# An antibody Fv against the sulfur carrier protein ThiS

The starting design is an antibody Fv that meets Vibrio ThiS mainly through CDR-H2, CDR-H3 and CDR-L3, covering a patch of β-sheet and the target's C-terminal tail. All structures and binding effects described here are computed, not measured.

Target: MSDTEIRFNDKPLVLEKPTSVEQLVKEQELPETGFAIALNNKVLPRSKWADKQLEHGDSVNLFRAIAGG

Starting design: VH: QVQLVQSGAEVKKPGSSVKVSCKASGGSLINYLVGWVRQAPGQGLEWVGSVVMKFGATNYARKFQGRVTITADKSSNIAYMELTSLRFEDTAVYYCARMGVQTDFSEKKSGISALDVWGQGTTVTVSS VL: QSALTQPPSASGSPGQSVTISCTGTYNDIGKYNYISWYQQHAGKVPKLMIFEVNKRASGVPDRFSGSKSGNTASLTVSGLQAEDEADYYCSSLNFDNLYFVFGGGTKLTVL

A model of the two together, with the target as the first chain:
Amino acid sequence: MSDTEIRFNDKPLVLEKPTSVEQLVKEQELPETGFAIALNNKVLPRSKWADKQLEHGDSVNLFRAIAGG
Amino acid sequence: QVQLVQSGAEVKKPGSSVKVSCKASGGSLINYLVGWVRQAPGQGLEWVGSVVMKFGATNYARKFQGRVTITADKSSNIAYMELTSLRFEDTAVYYCARMGVQTDFSEKKSGISALDVWGQGTTVTVSS
Amino acid sequence: QSALTQPPSASGSPGQSVTISCTGTYNDIGKYNYISWYQQHAGKVPKLMIFEVNKRASGVPDRFSGSKSGNTASLTVSGLQAEDEADYYCSSLNFDNLYFVFGGGTKLTVL
Repeated sequence: MSDTEIRFNDKPLVLEKPTSVEQLVKEQELPETGFAIALNNKVLPRSKWADKQLEHGDSVNLFRAIAGG
Repeated sequence: QVQLVQSGAEVKKPGSSVKVSCKASGGSLINYLVGWVRQAPGQGLEWVGSVVMKFGATNYARKFQGRVTITADKSSNIAYMELTSLRFEDTAVYYCARMGVQTDFSEKKSGISALDVWGQGTTVTVSS
Repeated sequence: QSALTQPPSASGSPGQSVTISCTGTYNDIGKYNYISWYQQHAGKVPKLMIFEVNKRASGVPDRFSGSKSGNTASLTVSGLQAEDEADYYCSSLNFDNLYFVFGGGTKLTVL
């Protein structure tokens, strides 16, 4: 398997190139604030998104604040 | 009315471990984060860590990194906090509290992004 | 994580207004609006009073109000009553990193 496949919000997603968490988030056009990422059941601080490369089998889950701030 | 009911008081020796439970009744925790906050005698509130119930996703305060494990049993509506290598300064009341989160962006929101329901607290005393 | 700075005590007479400050960094207070205030009577569990800077939690009287200017959040208790005597804690939540920080607390005395 030459492609990287992750689970993104419990759905399979194939990555055609090396992709960081930051790059994935930009492609999803998410708001600037008010959401967080769980990578493999641990919260990944936003400061670490650029340096975290996604690997085959990774689980990425998004969650966000209830009310807008 | 949602209530968070915590396990009973514990007296522990230095170097041992404690595990505190937090069970919700009157509503589900599935769309919530459960946070753990402690208060030493005569002191203020201190954040320990949290778990997003739906995913089991954890985050711990740096001070407790390596000594705390927070877990979720979402089917039973229970969160747990385990603190190991107990010290005298770990003597405190340990609270659980919930905060609303949205995990399915297509659904209507419920709850608020603040600790709106608190457990009754669990007193942990570390003494020799 | 930096603690939020609150005065250790505050006081007022019945009917007066008291403001409690909560100062932090840009990242803790200035940047985000997930700022809350909790009331704790002696021997009781904390109770949410204000969330998102200035929104009252259910059942909280309108004499409690919140605001923010720069890196300082404020809780104002107007029409002070004896039952308002308690400890008050501010908190901030950086939801992007999902960490909480609390102020050191302010003991409010009603004279």

The prefixes H: and L: mark the binder's heavy and light chains, and residues without a prefix belong to the target. Numbering runs sequentially along each chain rather than by an antibody scheme.

H:Val52, H:Phe55, H:Phe105, L:Phe95 and L:Leu98 surround the target's Phe63. H:Thr58 pairs its backbone with Asn41 and Val43, and H:Gln102 does the same with Arg64. Each variant is built on the current lead, initially this design, and compared with it.

## CDR-L3 and the neighboring heavy-chain loops

What follows from mutating L:aspartate 96 to arginine and L:leucine 98 to valine? The aspartate touches Thr33, hydrogen-bonds to the Gly34 backbone and forms a salt bridge with Arg46. The leucine rests on Val43 and Phe63.

Prediction: The variant ranks worse. L:Val98 keeps both partners. L:Arg96 reaches Trp49 and the backbone of Glu32 and Phe35, but sits close to Arg46, so repulsion replacing a salt bridge is the likely cost.

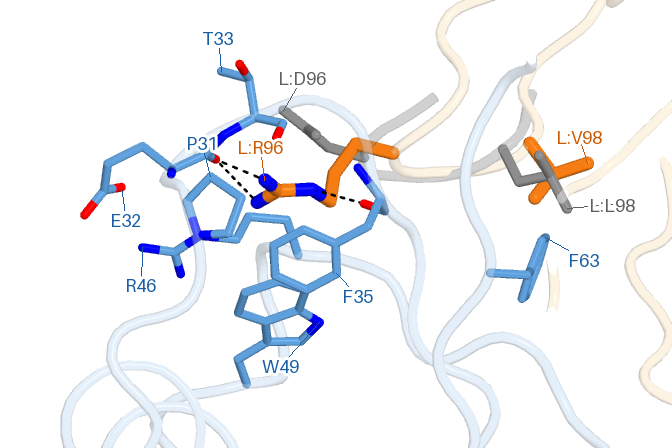
L:Aspartate 96 to arginine and L:leucine 98 to valine near Arg46, Trp49 and Phe63, with old side chains gray, new ones orange and target residues blue. Throughout, dashed lines are the polar contacts of just the one model drawn; the text counts only contacts that most of the models share.

How does the design respond to H:glycine 56 to arginine with L:phenylalanine 95 to isoleucine? The glycine grazes Asn41, while the phenylalanine spans Gly34 to Ala36 and Phe63 to Ala65.

Prediction: The pair is expected to enhance affinity and becomes the current lead. H:Arg56 still only grazes Asn41, and L:Ile95 covers just Gly34, Arg64 and Ala65. New hydrogen bonds join the H:Phe55 backbone to Asn41 and L:Tyr32 to the Gly34 backbone, perhaps because the loops settle differently.

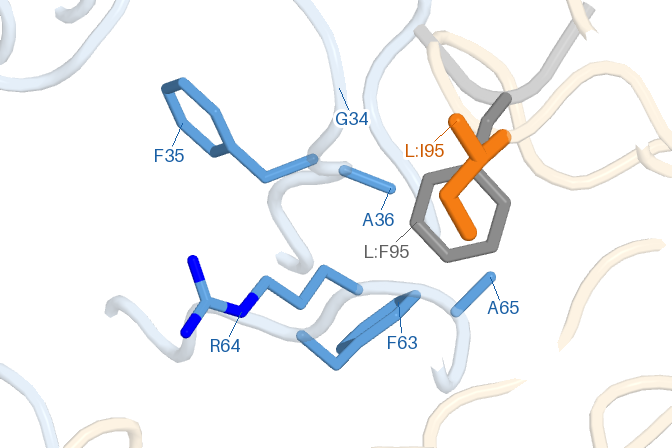
L:Phenylalanine 95 to isoleucine beside Gly34 to Ala36 and Phe63 to Ala65.

What about H:phenylalanine 105 to glycine with L:leucine 98 to isoleucine? The ring lies against Phe35, Leu62, Phe63 and Arg64, and the leucine against Val43 and Phe63.

Prediction: This variant is predicted to bind more weakly. H:Gly105 has no lasting contact, and L:Ile98 trades Val43 for Ala36. H:Asp104 gains a salt bridge with Arg64, which probably cannot replace a broad aromatic surface.

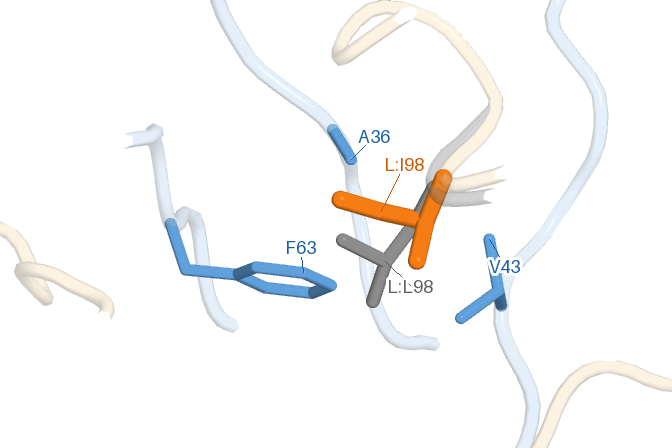
L:Leucine 98 to isoleucine among Ala36, Val43 and Phe63.

What happens with L:asparagine 97 to threonine and L:leucine 98 to valine? The asparagine hydrogen-bonds to the Arg46 backbone, and the leucine touches Val43 and Phe63.

Prediction: It ranks better, and both mutations carry forward. L:Thr97 gives up the hydrogen bond, while L:Val98 keeps its partners. H:Phe55 now reaches Ala38, H:Ala57 reaches Lys42 and H:Val101 reaches Phe63. Smaller CDR-L3 side chains may let the heavy chain sit closer. The result also points to L:Arg96 as the earlier liability.

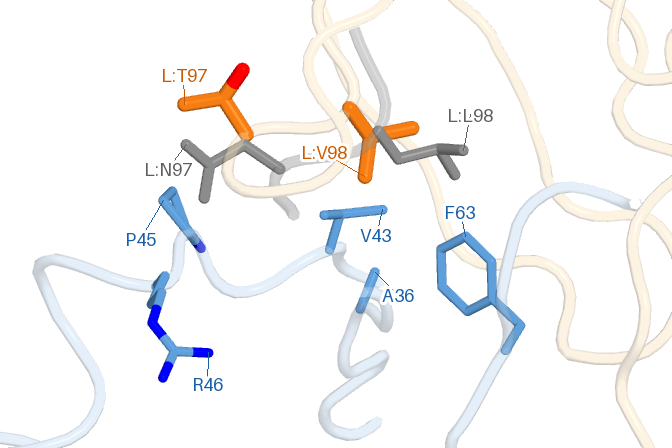
L:Asparagine 97 to threonine and L:leucine 98 to valine near Val43, Pro45, Arg46 and Phe63.

## The heavy chain along the sheet

What is the effect of H:arginine 56 to tyrosine with H:glycine 100 to tyrosine? The old residues only brush Asn41 and Ile66, respectively.

Prediction: Affinity is expected to stay about the same, and the current lead stands. H:Tyr56 remains peripheral. H:Tyr100 leans on Ile66, but H:Ala57 loses Lys42, so gains and losses may cancel.

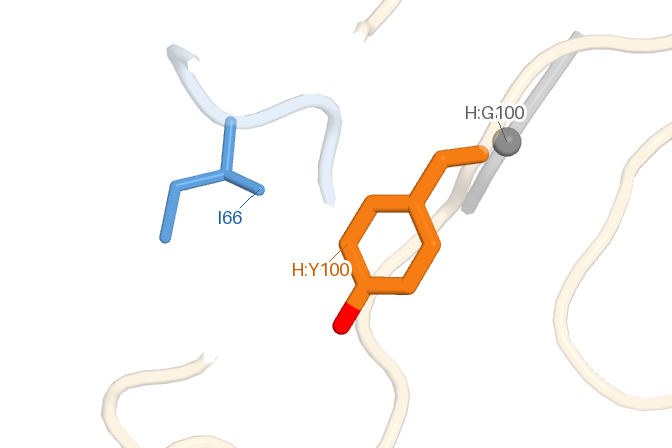
H:Glycine 100 to tyrosine beside Ile66.

How do H:phenylalanine 55 to tryptophan and H:valine 101 to leucine fare? The phenylalanine contacts Ala38, Asn61 and Phe63, with a backbone hydrogen bond to Asn41. The valine touches Phe63.

Prediction: The variant is predicted to bind more tightly and becomes the current lead. H:Trp55 keeps those contacts and adds Leu62, while H:Leu101 stays on Phe63. Backbone hydrogen bonds appear from H:Gly100 to Ile66 and from H:Gly111 to Ala67. Together, the larger hydrophobic groups may fill the interface better and position CDR-H3 along the tail.

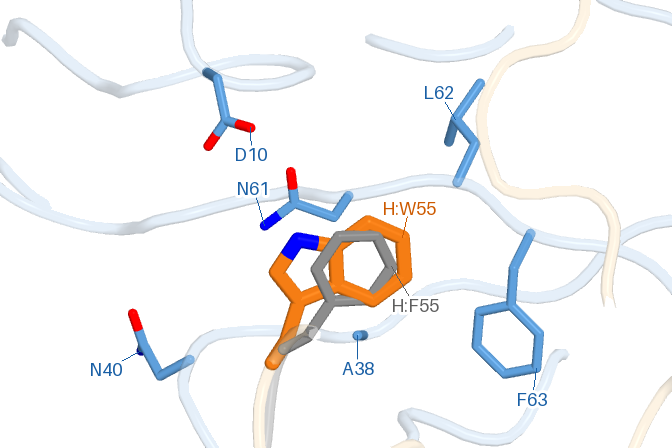
H:Phenylalanine 55 to tryptophan near Ala38, Asn61, Leu62 and Phe63.

What comes of H:threonine 58 to alanine with L:valine 98 to isoleucine? The threonine pairs its backbone with Asn41 and Val43, and the valine sits on Val43 and Phe63.

Prediction: The design ranks far worse. H:Ala58 preserves the pairing and L:Ile98 adds Ala36, but H:Trp55 loses Phe63 and its Asn41 bond, and H:Gly100 loses its Ile66 bond. Extra bulk at L:98 may displace the heavy chain, although the threonine could also support its loop.

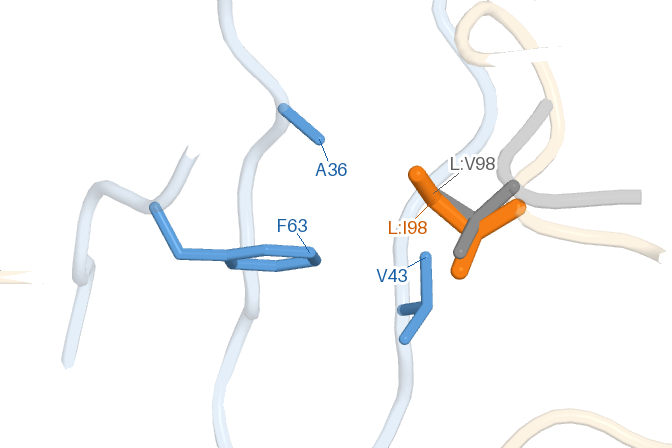
L:Valine 98 to isoleucine among Ala36, Val43 and Phe63.

## The light-chain edge and the Phe63 patch

What if the mutations are L:tyrosine 32 to methionine and L:leucine 93 to arginine? The tyrosine skims Thr33 and Gly34, and the leucine skims Ala65.

Prediction: A large reduction in affinity is expected. L:Met32 makes no steady contact, and L:Arg93 stays marginal. L:Ile95 shifts off Phe35 and Ala36, and L:Asp96 loses a backbone bond with Arg46. The original residues may help shape CDR-L3 despite scarcely meeting the target.

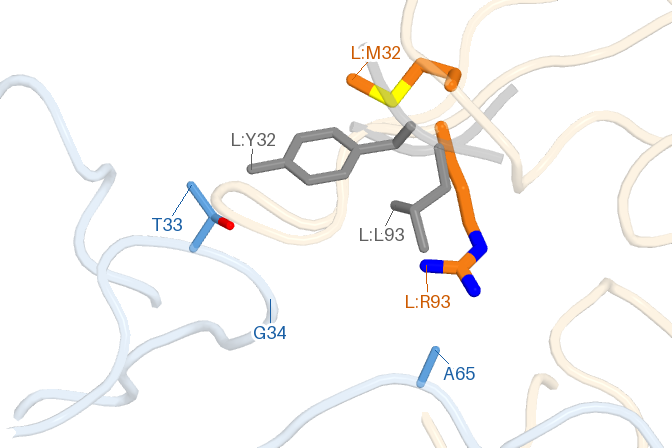
L:Tyrosine 32 to methionine and L:leucine 93 to arginine near Thr33, Gly34 and Ala65.

Where do H:leucine 101 to glycine and L:tyrosine 32 to tryptophan leave the design? The leucine presses on Phe63, while the tyrosine lies at the edge of Thr33 and Gly34.

Prediction: It is predicted to bind much more weakly. Both replacements make only glancing contact. H:Leu33 and H:Met99 move onto Phe63, and H:Trp55 leaves Phe63 and Ala38. Removing the leucine plausibly opens a gap that rearranges the cluster, though L:Trp32 may contribute.

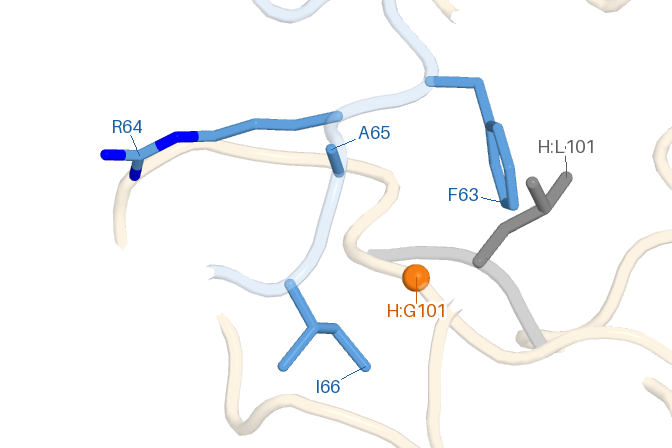
H:Leucine 101 to glycine near Phe63, Arg64 and Ile66.

What results from H:valine 52 to alanine with L:valine 98 to serine? Both valines contact Phe63, and L:Val98 also meets Val43.

Prediction: This combination ranks far worse. H:Ala52 still touches Phe63, but L:Ser98 retains only Val43. H:Trp55 drifts from Ala38 toward Asn9 and Asp10, and the H:Gly100 bond to Ile66 disappears. Smaller side chains, one of them polar, probably cover Phe63 poorly.

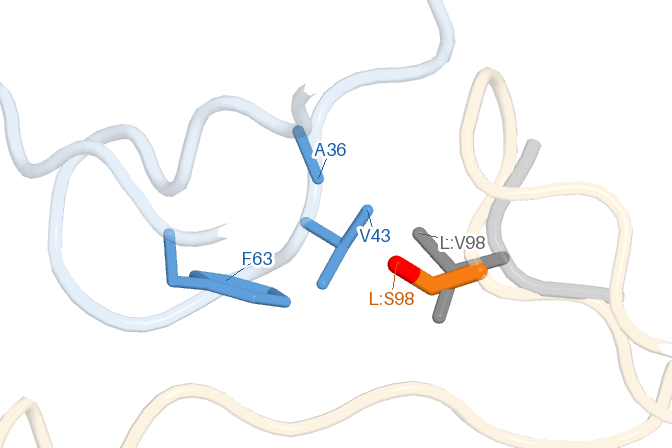
L:Valine 98 to serine near Ala36, Val43 and Phe63.

How does H:isoleucine 112 to aspartate combine with L:isoleucine 95 to tryptophan? H:Ile112 brushes Ile66, and L:Ile95 now lies along Gly34 to Ala36.

Prediction: The ranking is essentially unchanged, so neither mutation is kept. H:Asp112 stays at the margin. L:Trp95 exchanges Gly34 and Phe35 for Phe63 to Ala65, suggesting that this site accepts several hydrophobic shapes.

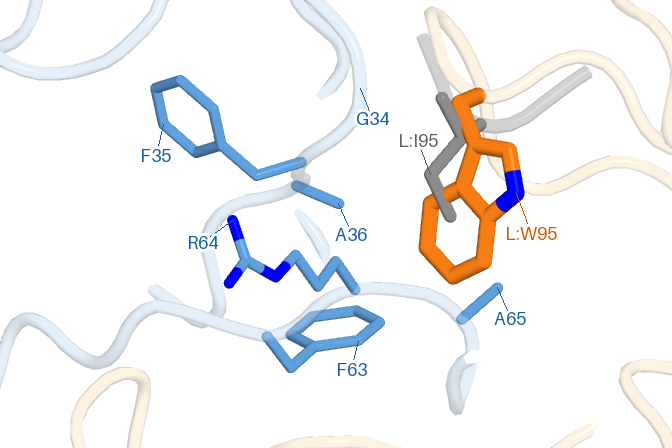
L:Isoleucine 95 to tryptophan beside Gly34 to Ala36 and Phe63 to Ala65.

## The Asn41 loop, the tail and the sheet between them

What do H:alanine 57 to lysine and H:serine 113 to lysine do? The alanine sits against Ala38 and Lys42, and the serine lightly touches Ala65 and Ile66.

Prediction: The variant ranks far worse, and its position on the target cannot be modelled reliably. Contacts therefore offer no explanation, though a long, positive side chain beside Lys42 could bring crowding and repulsion.

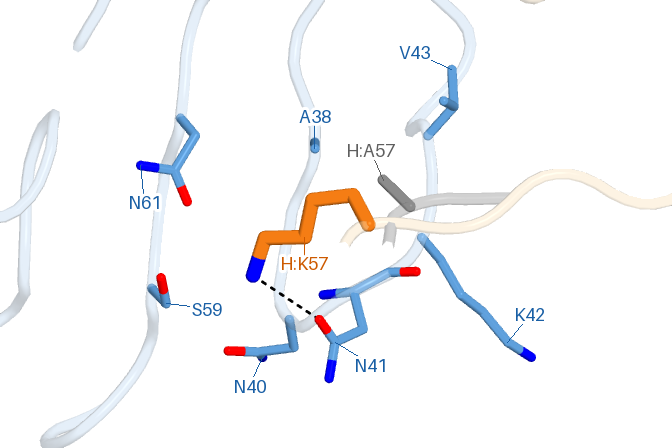
H:Alanine 57 to lysine near Ala38, Asn41, Lys42 and Val43.

What changes with H:glycine 100 to phenylalanine and H:glutamine 102 to alanine? The glycine pairs with the Ile66 backbone. The glutamine lies against Arg64, bonding through both backbone and side chain.

Prediction: These mutations are expected to reduce affinity. H:Phe100 touches Ile66 without the backbone bond, and H:Ala102 keeps its backbone pairing but loses the side-chain bond. H:Phe105 leaves Phe63, and H:Gly111 lets go of Ala67. The new nonpolar contacts apparently do not repay these losses.

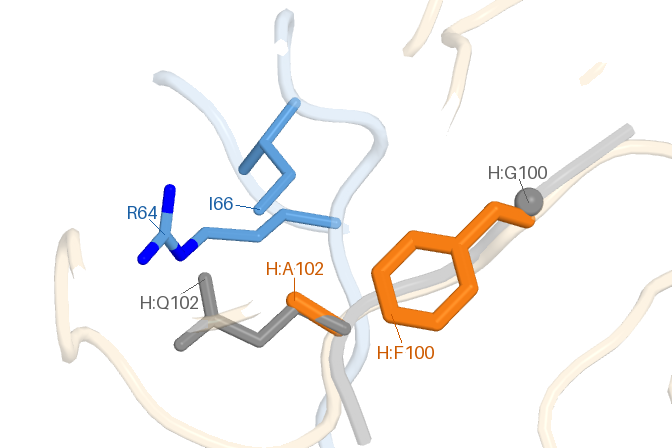
H:Glycine 100 to phenylalanine and H:glutamine 102 to alanine beside Arg64 and Ile66.

What is the outcome of H:glutamine 102 to glutamate with H:serine 113 to valine? The glutamine hydrogen-bonds to Arg64, and the serine grazes Ala65 and Ile66.

Prediction: Much weaker binding is predicted. H:Glu102 forms a salt bridge with Arg64, and H:Val113 contacts Ala65 and Ile66. Yet H:Trp55 loses Ala38 and Phe63, and H:Ala57 loses Lys42. The local gains may come at the price of tilting CDR-H2 away.

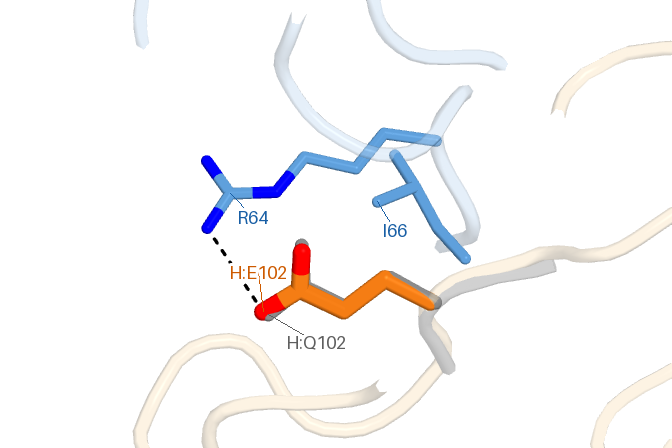
H:Glutamine 102 to glutamate beside Arg64 and Ile66.

What happens when H:valine 52 to alanine accompanies L:glutamate 52 to serine? The valine rests on Phe63, and the glutamate hydrogen-bonds to the Gly68 backbone.

Prediction: The design ranks worse. L:Ser52 merely brushes Gly68 and Gly69, probably too short to keep the bond. H:Ala52 retains Phe63, but H:Trp55 slides toward Asn9 and Asp10, as it did with this alanine before. The valine may brace the tryptophan, although the same slide occurs in the H:Glu102 variant.

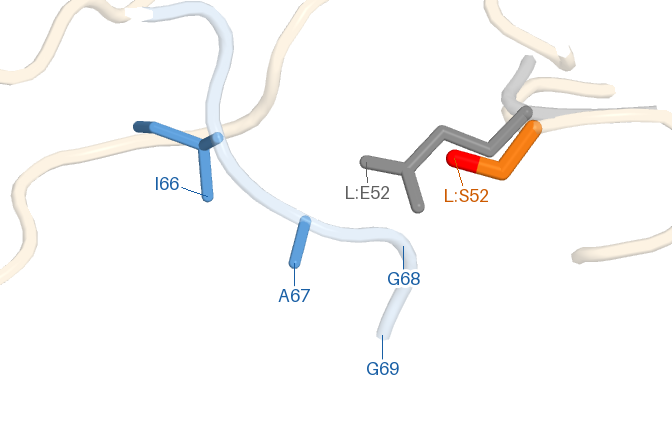
L:Glutamate 52 to serine beside Ile66 to Gly69.

How does the interface take H:threonine 103 to valine and L:valine 98 to methionine? The threonine skims Leu62 and Phe63, and the valine contacts Val43 and Phe63.

Prediction: Affinity is expected to fall. H:Val103 stays marginal, while L:Met98 extends to Ala36. H:Trp55 loses Ala38, and the backbone bonds to Ile66 and Ala67 vanish. As with isoleucine, a larger residue at L:98 may push the heavy chain out of place.

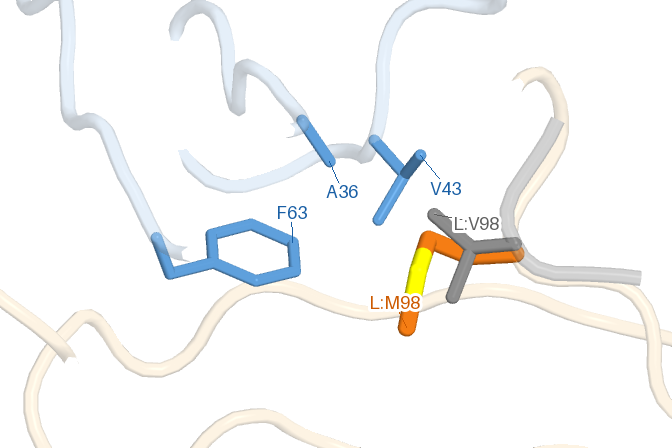
L:Valine 98 to methionine among Ala36, Val43 and Phe63.

What about H:alanine 57 to leucine with H:glycine 100 to alanine? The alanine touches Ala38 and Lys42, and the glycine bonds to the Ile66 backbone.

Prediction: The variant ranks far worse. H:Leu57 adds Asn41, Val43 and Phe63, but H:Thr58 loses its backbone pairing. H:Ala100 touches Ile66 without the hydrogen bond. Added bulk likely holds the backbones apart at both sites.

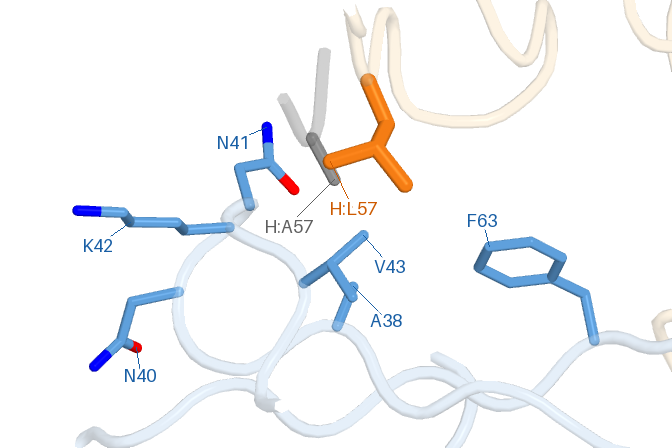
H:Alanine 57 to leucine near Ala38, Asn41, Lys42, Val43 and Phe63.

## The resulting interface

The best design carries H:Trp55, H:Arg56, H:Leu101, L:Ile95, L:Thr97 and L:Val98. It ranks far better than the start, and its interface is predicted with confidence.

Final design: VH: QVQLVQSGAEVKKPGSSVKVSCKASGGSLINYLVGWVRQAPGQGLEWVGSVVMKWRATNYARKFQGRVTITADKSSNIAYMELTSLRFEDTAVYYCARMGLQTDFSEKKSGISALDVWGQGTTVTVSS VL: QSALTQPPSASGSPGQSVTISCTGTYNDIGKYNYISWYQQHAGKVPKLMIFEVNKRASGVPDRFSGSKSGNTASLTVSGLQAEDEADYYCSSLNIDTVYFVFGGGTKLTVL

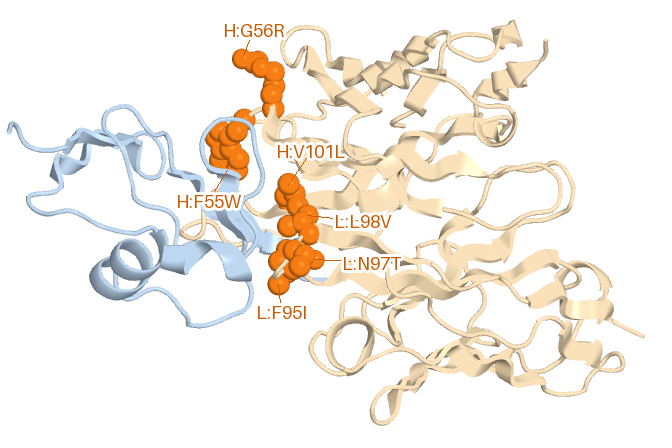
The whole final complex, with the target pale blue, the binder pale orange and side chains that differ from the start shown as orange spheres.

Because the mutations come in pairs, individual preferences remain inferences. The predictions favor a closely fitted hydrophobic cluster around Phe63: large aromatics at H:55 and H:105, leucine at H:101, and valines at H:52 and L:98. L:95 accepts varied hydrophobic side chains.

Around this cluster they favor backbone pairing, from H:Thr58 to Asn41 and Val43, H:Gln102 to Arg64, H:Gly100 to Ile66 and H:Gly111 to Ala67. Small residues at H:57 and H:100 appear to leave room for it, although tyrosine at H:100 is tolerated in a design that has yet to form the Ile66 bond. L:Asp96 suits Arg46, and L:Glu52 reaches the Gly68 backbone.

The predictions argue against positive charge beside Arg46 or Lys42, gaps around Phe63, larger or polar residues at L:98, and changes to apparent supports such as L:Tyr32. Extra contacts, even a salt bridge, are not favored when they unseat H:Trp55 or the backbone pairing.